One aspartate stands out on this target: it sits on a helix, among mostly nonpolar neighbours, and takes hydrogen bonds from the backbone of a nanobody loop. The target is an IrrE N-terminal-like domain-containing protein from Alphaproteobacteria, possibly just one domain of it.

Here is the target: MRGAVIEKEANAFAMELLMPEAFLREDIGQDGIDVCDEVAVAKLAKKYQVPVNVMAGRLVDLHFNAKELGDER

And here is the starting nanobody: QVQLQESGGGLVQAGGSLRLSCAASGTISSIFQMGWYRQAPGKERELVASILIIGIPDYADSVKGRFTISRDNAKNTVYLQMNSLKPEDTAVYYCAVIRDFLDWFSGAPNYWGQGTQVTVSS

Here is the predicted structure of the unmutated complex.
Amino acid sequence: MRGAVIEKEANAFAMELLMPEAFLREDIGQDGIDVCDEVAVAKLAKKYQVPVNVMAGRLVDLHFNAKELGDER
Amino acid sequence: QVQLQESGGGLVQAGGSLRLSCAASGTISSIFQMGWYRQAPGKERELVASILIIGIPDYADSVKGRFTISRDNAKNTVYLQMNSLKPEDTAVYYCAVIRDFLDWFSGAPNYWGQGTQVTVSS
């Protein structure tokens, strides 16, 4: 149980090192990215040299999905 | 925070088909992984199929070629099309999700449905 918490914190630190939130915000802008658009996500994944599922996951966790940002009704 | 509502289970003859559905609701952002697990009497719960938000599926070897998982992100709903059903597919099928990618590294799903019975008769 404590190992799982430490592992989650280590993974969060690694994700920030590999895909810094500030860099992603600059690349994506205020409009976000459609994380279901595999082509768009793959282009970003290539820039950061990570697998597409890893980039998609990062974008989900940081709330960069355009569908969430645009759904304010 | 996430509620899961399963449907589509029942009794079916061997060789038949069923389609399971599971709708996620509540205060939800994007859901990273959605999937189906099953538990037969006297056995441990096992992964049947999962699908990532970007559409990448994963299947247990025992169901490859027979089952197809899909998701409709607009409806936050995951489906399991089960074809060529066998008596050994008899189990309670649970919908489960992992909302966050960081939780995906840590293992098991965070949110579970109540389960729906699938019974395949000879």

We number sequentially along each chain, without an antibody scheme, which makes that aspartate D61. Every structure and outcome here is computed, and none is measured at the bench. Each mutant is compared with the best design so far, the parent, and replaces it only by improving on it.

We begin with S29D+L102I+D103T. In the binder's CDR1, S29 grazes target H63 and E68. In CDR3, L102 rests on target N11 and A12 while its backbone bonds to D61, and D103 forms a salt bridge with K8. The mutant is predicted to bind far more weakly, with no reliable pose. Losing the bridge, reshaping the leucine or placing an acid near E68 could each be responsible.

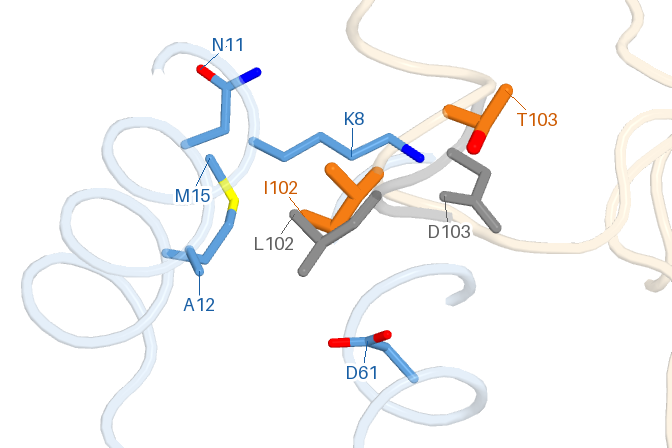
L102I and D103T near target K8, N11, A12 and D61, with old side chains gray, new ones orange and target residues blue. Throughout, dashed lines are the polar contacts of just the one model drawn; some don't hold up in repeat predictions, and the text doesn't count them.

Now take I54V+L102I+F105Y. Binder I54, in CDR2, lies against target V52, N53 and A56, L102 sits on N11 and A12, and F105 in CDR3 brushes N11. The combination is expected to hurt. Its placement is uncertain, so we cannot tell which substitution matters.

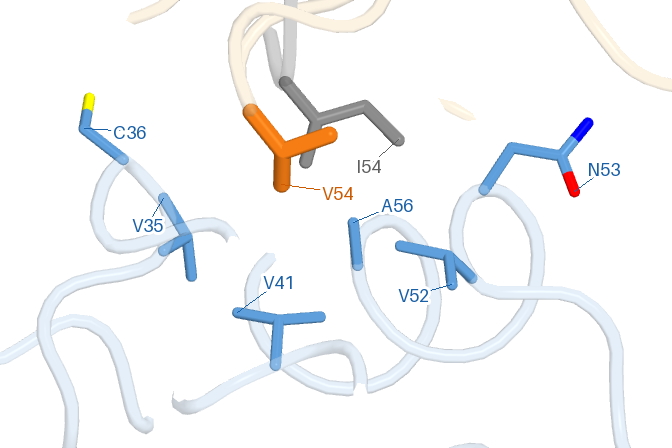
I54V beside target V35, V52, N53 and A56.

F101L+F105W+S106L stays within CDR3. Binder F101 covers target V54 and G57 and bonds to D61 through its backbone, while F105 and S106 skim N11 and K8. Predicted binding drops sharply, and no clear pose emerges. Glycine leaves room on a helix for a flat ring, which leucine may fill poorly, though any of the substitutions could contribute.

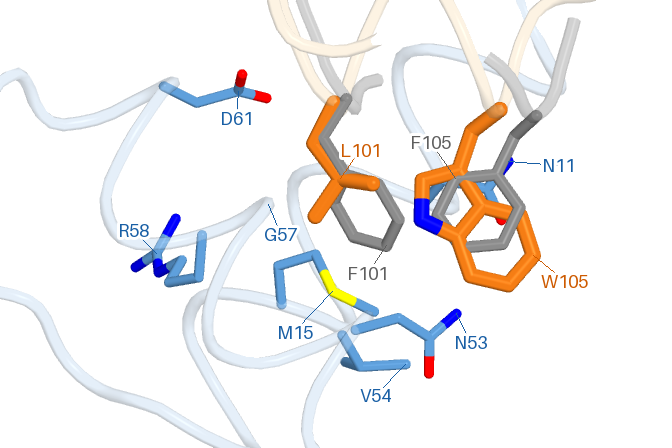
F101L and F105W, laid onto the parent's pose, near target N11, V54, G57 and D61.

In S29T+S30T+W104I, binder S29 is only lightly engaged, S30 meets target V60 and hydrogen-bonds to N65 and E68, and W104 grazes N53. Predicted binding is essentially unchanged, so the parent stays. T30 keeps bonds to both partners, probably because it keeps the hydroxyl, and I104 makes no lasting contact. Elsewhere, binder I53 gains target C36, and R99 reaches H63 and E68, without net benefit.

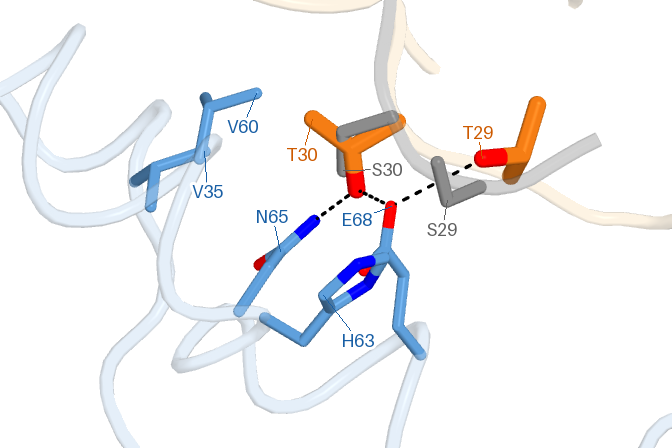
S29T and S30T beside target V60, H63, N65 and E68.

I28N alters a CDR1 residue with no consistent target contact. This mutant is predicted to bind more tightly and becomes the parent. N28 just reaches target E68 and L69. A polar side chain may suit this edge better, but such faint contacts hardly explain the gain.

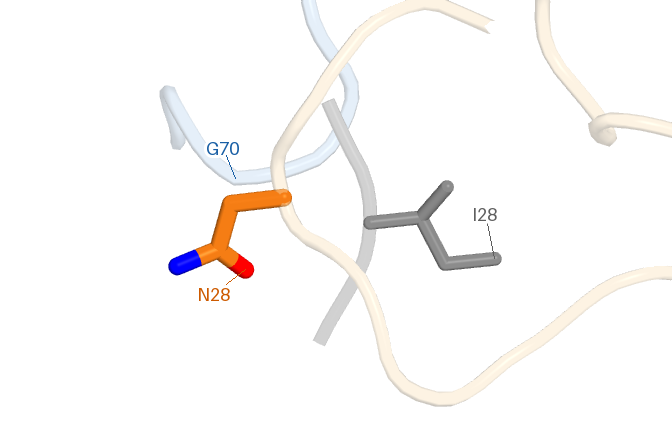
I28N near target G70.

F101H replaces the binder ring that covers target V54 and G57. It is expected to hurt badly, and the nanobody finds no dependable placement. Histidine is flat too, but smaller and more polar, presumably a poor match for this nonpolar patch.

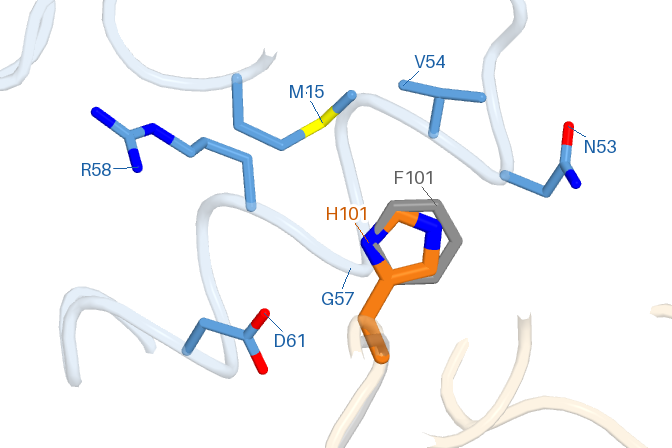
F101H near target M15, V54, G57 and D61.

Next comes I54V alone. In this parent, the isoleucine contacts target V35, V52 and A56. The mutant is predicted to bind more weakly. Valine keeps V35 and A56 but trades V52 for V41, so the shorter side chain may fit less snugly in this setting.

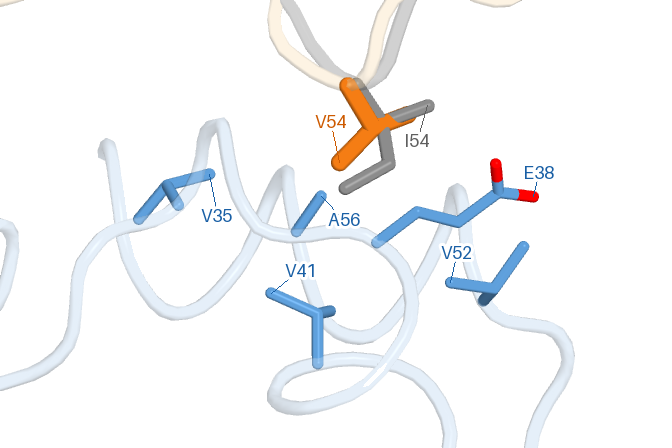
I54V among target V35, V41, V52 and A56.

Consider S29T+L102F+F105M. Binder S29 still grazes target H63 and E68, L102 now nestles against K8, N11 and A12, and F105 lies on N11. We get much weaker predicted binding and no trustworthy pose. A bulky ring at 102 might disturb the backbone bond to D61, although it is not tested alone.

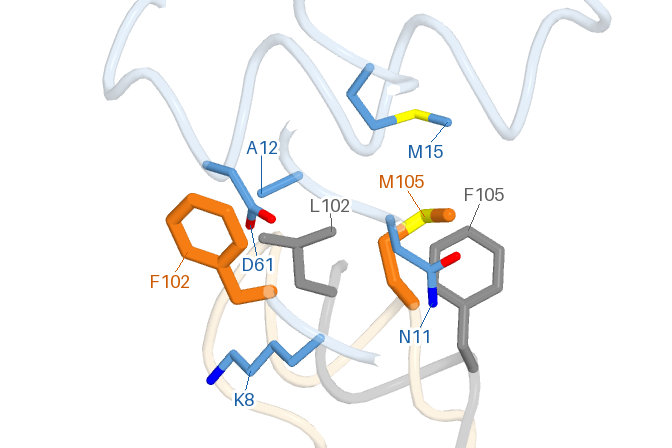
L102F and F105M, laid onto the parent's pose, near target K8, N11, A12 and D61.

F32V+L52A+I53L spans CDR1 and CDR2. Binder F32 covers target A56, G57 and V60, L52 brushes N53, and I53 leans on V35 and V60. Together these are expected to hurt greatly, and the pose becomes uncertain. Shrinking or reshaping so much of the nonpolar surface plausibly leaves gaps.

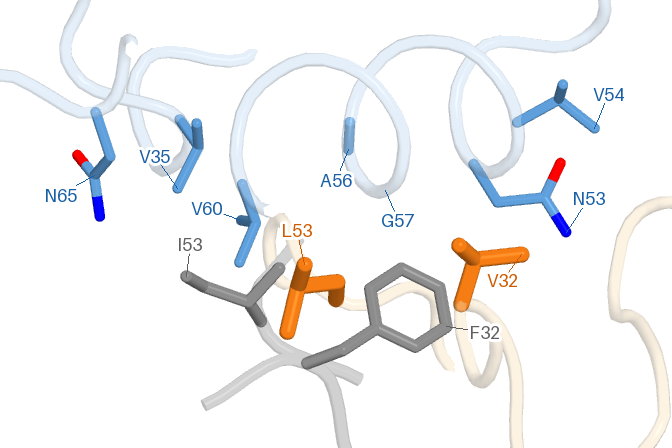
F32V and I53L near target V35, A56, G57 and V60.

With F101L, we change only the ring over target V54 and G57. The mutant is predicted to bind far more weakly, without a settled pose. Leucine is nonpolar, so greasiness alone seems insufficient: this position apparently needs phenylalanine's broad face as well.

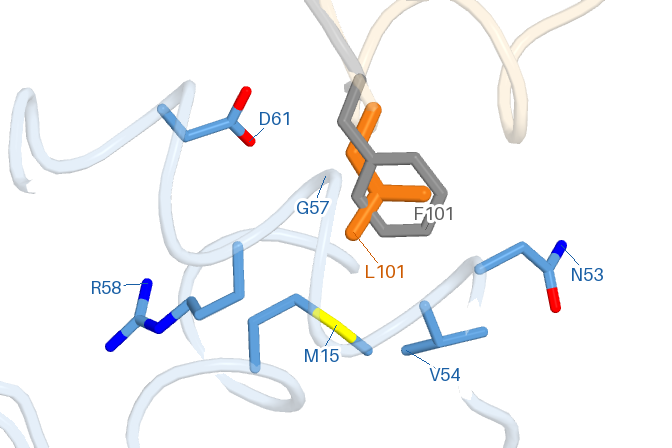
F101L near target M15, V54, G57 and D61.

L52V+D103N+F105Y alters the binder's light touch on target N53, its salt bridge with K8 and its packing on N11, respectively. The expected cost is large, and no convincing complex forms in the prediction. Neutralizing D103 removes a charge pair, but we cannot separate that from the other changes.

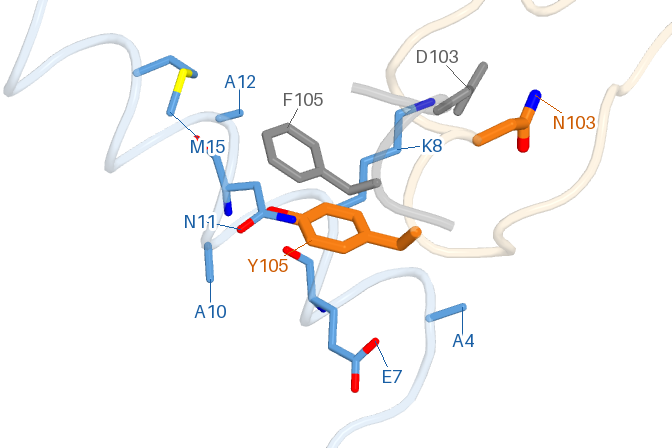
D103N and F105Y, laid onto the parent's pose, near target E7, K8 and N11.

F105H swaps the binder ring that lies on target N11. Predicted binding holds roughly level, and we keep the parent. Histidine gives up that packing and merely grazes E7, which suggests the contact contributes little.

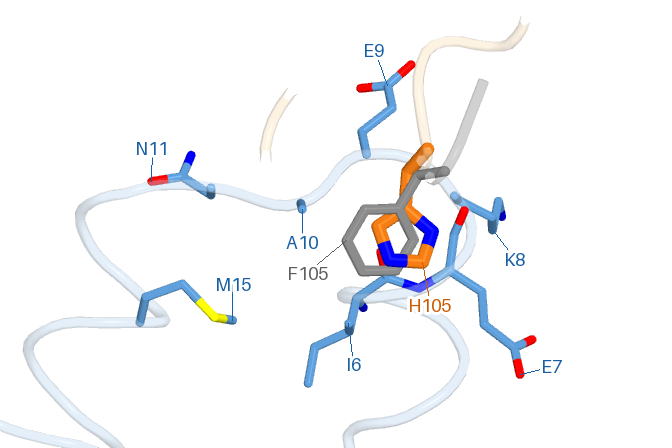
F105H near target E7, K8 and N11.

Now S29R+D103N+S106D. Binder S29 skims target H63 and E68, D103 pairs with K8, and S106 has no regular partner. This combination is expected to help, and we carry it forward. R29 lies along H63 and hydrogen-bonds to it. N103 hydrogen-bonds to K8 while D106 takes over the salt bridge, though L102 loses its K8 contact. Arginine's reach and the preserved charge pair may both contribute.

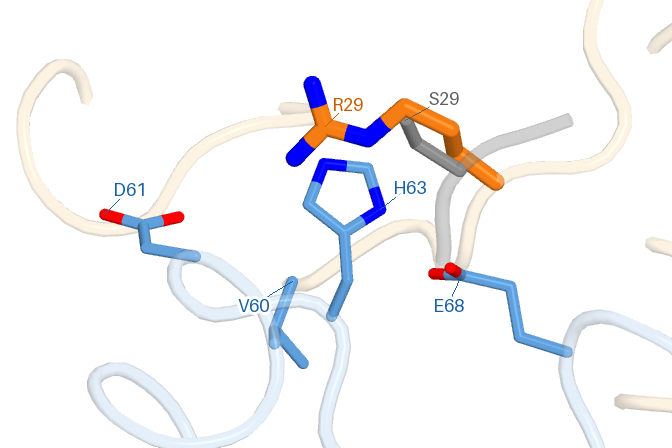
S29R beside target V60, D61, H63 and E68.

In L52I+D100Q+P109A, binder L52 brushes target N53, D100 in CDR3 sits close to the like-charged D61, and P109 lies off the interface. The mutant is predicted to bind much more weakly. I52 settles on N53 and Q100 grazes V60, but the pose shifts. Binder F101 loses V54, G57 and its bond to D61, while L102 moves onto G57, N103 bonds to D61 and R29 pairs with E68. Perhaps D100 or P109 holds the loop in shape, which would outweigh any relief of repulsion.

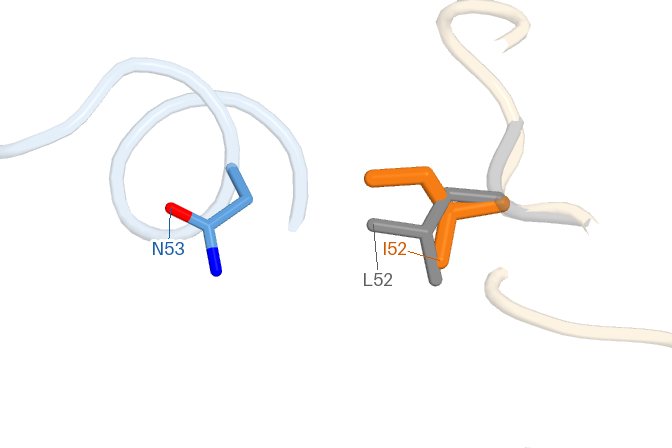
L52I beside target N53.

We return to F101H in the current parent, where the phenylalanine contacts target M15 as well as V54 and G57. Again it is expected to hurt severely. Histidine keeps V54, G57 and the backbone bond to D61, but loses M15. As before, a smaller, more polar ring seems unable to stand in.

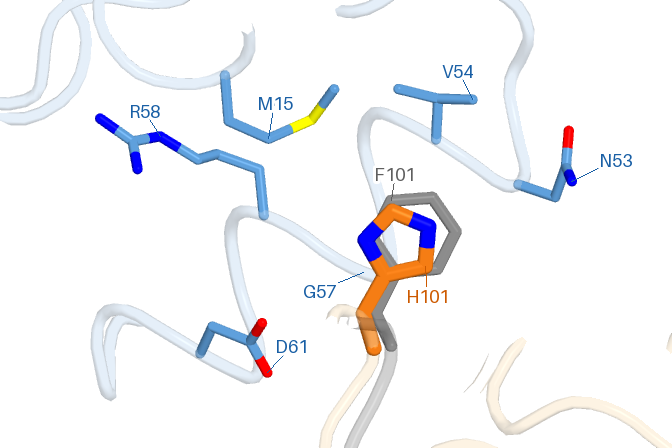
F101H near target M15, V54, G57 and D61.

Then there is S30R+L52I+I54V. Binder S30 lies against target V60 and E68 and bonds to N65 and E68, L52 grazes N53, and I54 contacts V35, V52, N53 and A56. The mutant is predicted to bind more tightly and becomes the parent. R30 makes only glancing contacts, I52 rests on N53, and binder V54 moves to E38 and V41. Binder I53 gains C36 and I56 gains E38, while D106 loses its salt bridge. Since I54V alone was expected to hurt in an earlier parent, the gain may reflect CDR2 repacking as a unit, with no single substitution to credit.

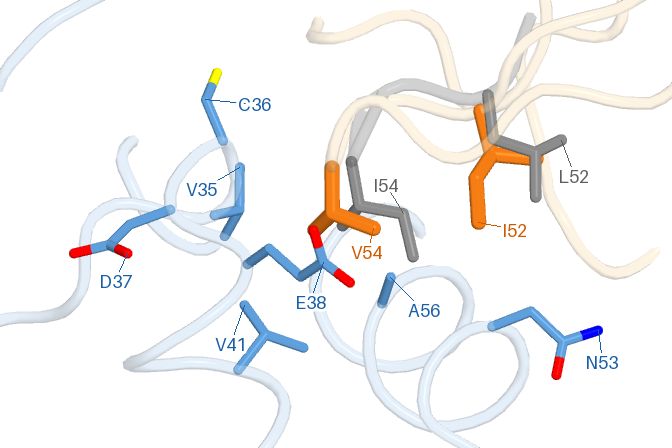
L52I and I54V near target V35, E38, V41 and N53.

That mutant is the best of the series, carrying I28N+S29R+S30R+L52I+I54V+D103N+S106D. It is predicted to bind far more tightly than the starting nanobody, with moderate confidence in the interface.

Here is its sequence: QVQLQESGGGLVQAGGSLRLSCAASGTNRRIFQMGWYRQAPGKERELVASIIIVGIPDYADSVKGRFTISRDNAKNTVYLQMNSLKPEDTAVYYCAVIRDFLNWFDGAPNYWGQGTQVTVSS

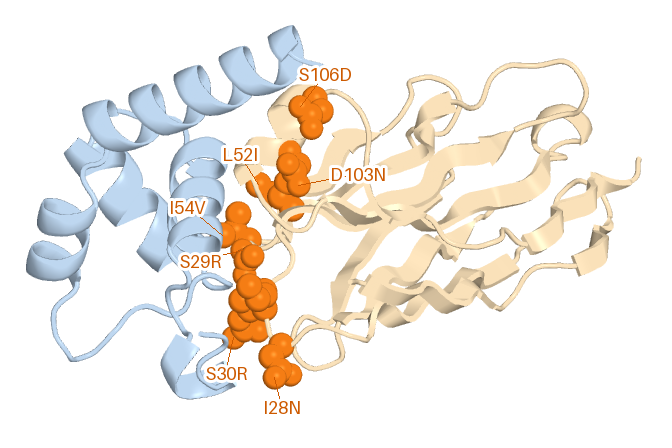
The final complex, with the target pale blue, the binder pale orange and side chains that differ from the start as orange spheres.

So what does this target want? Above all, the predictions favor phenylalanine at binder position 101, lying over target M15, V54 and G57, with the backbones of 101 and 102 bonded to D61. They favor keeping L102 against K8, N11 and A12, and F32 over A56 and G57, though those were only changed in combinations.

Around that core, they favor branched nonpolar side chains at binder positions 52 to 54, facing target N53 and the stretch from V35 to V41. At the rim, they favor asparagine at 28 and, as part of a combination, arginine at 29 reaching H63 and a hydrogen-bonding residue at 103 for K8. Position 105 tolerates histidine.

They argue against leucine or histidine at 101, and against shortening I54 by itself. They also counsel care in relieving the charge clash at D100, since the mutant that does so pulls F101 off its patch.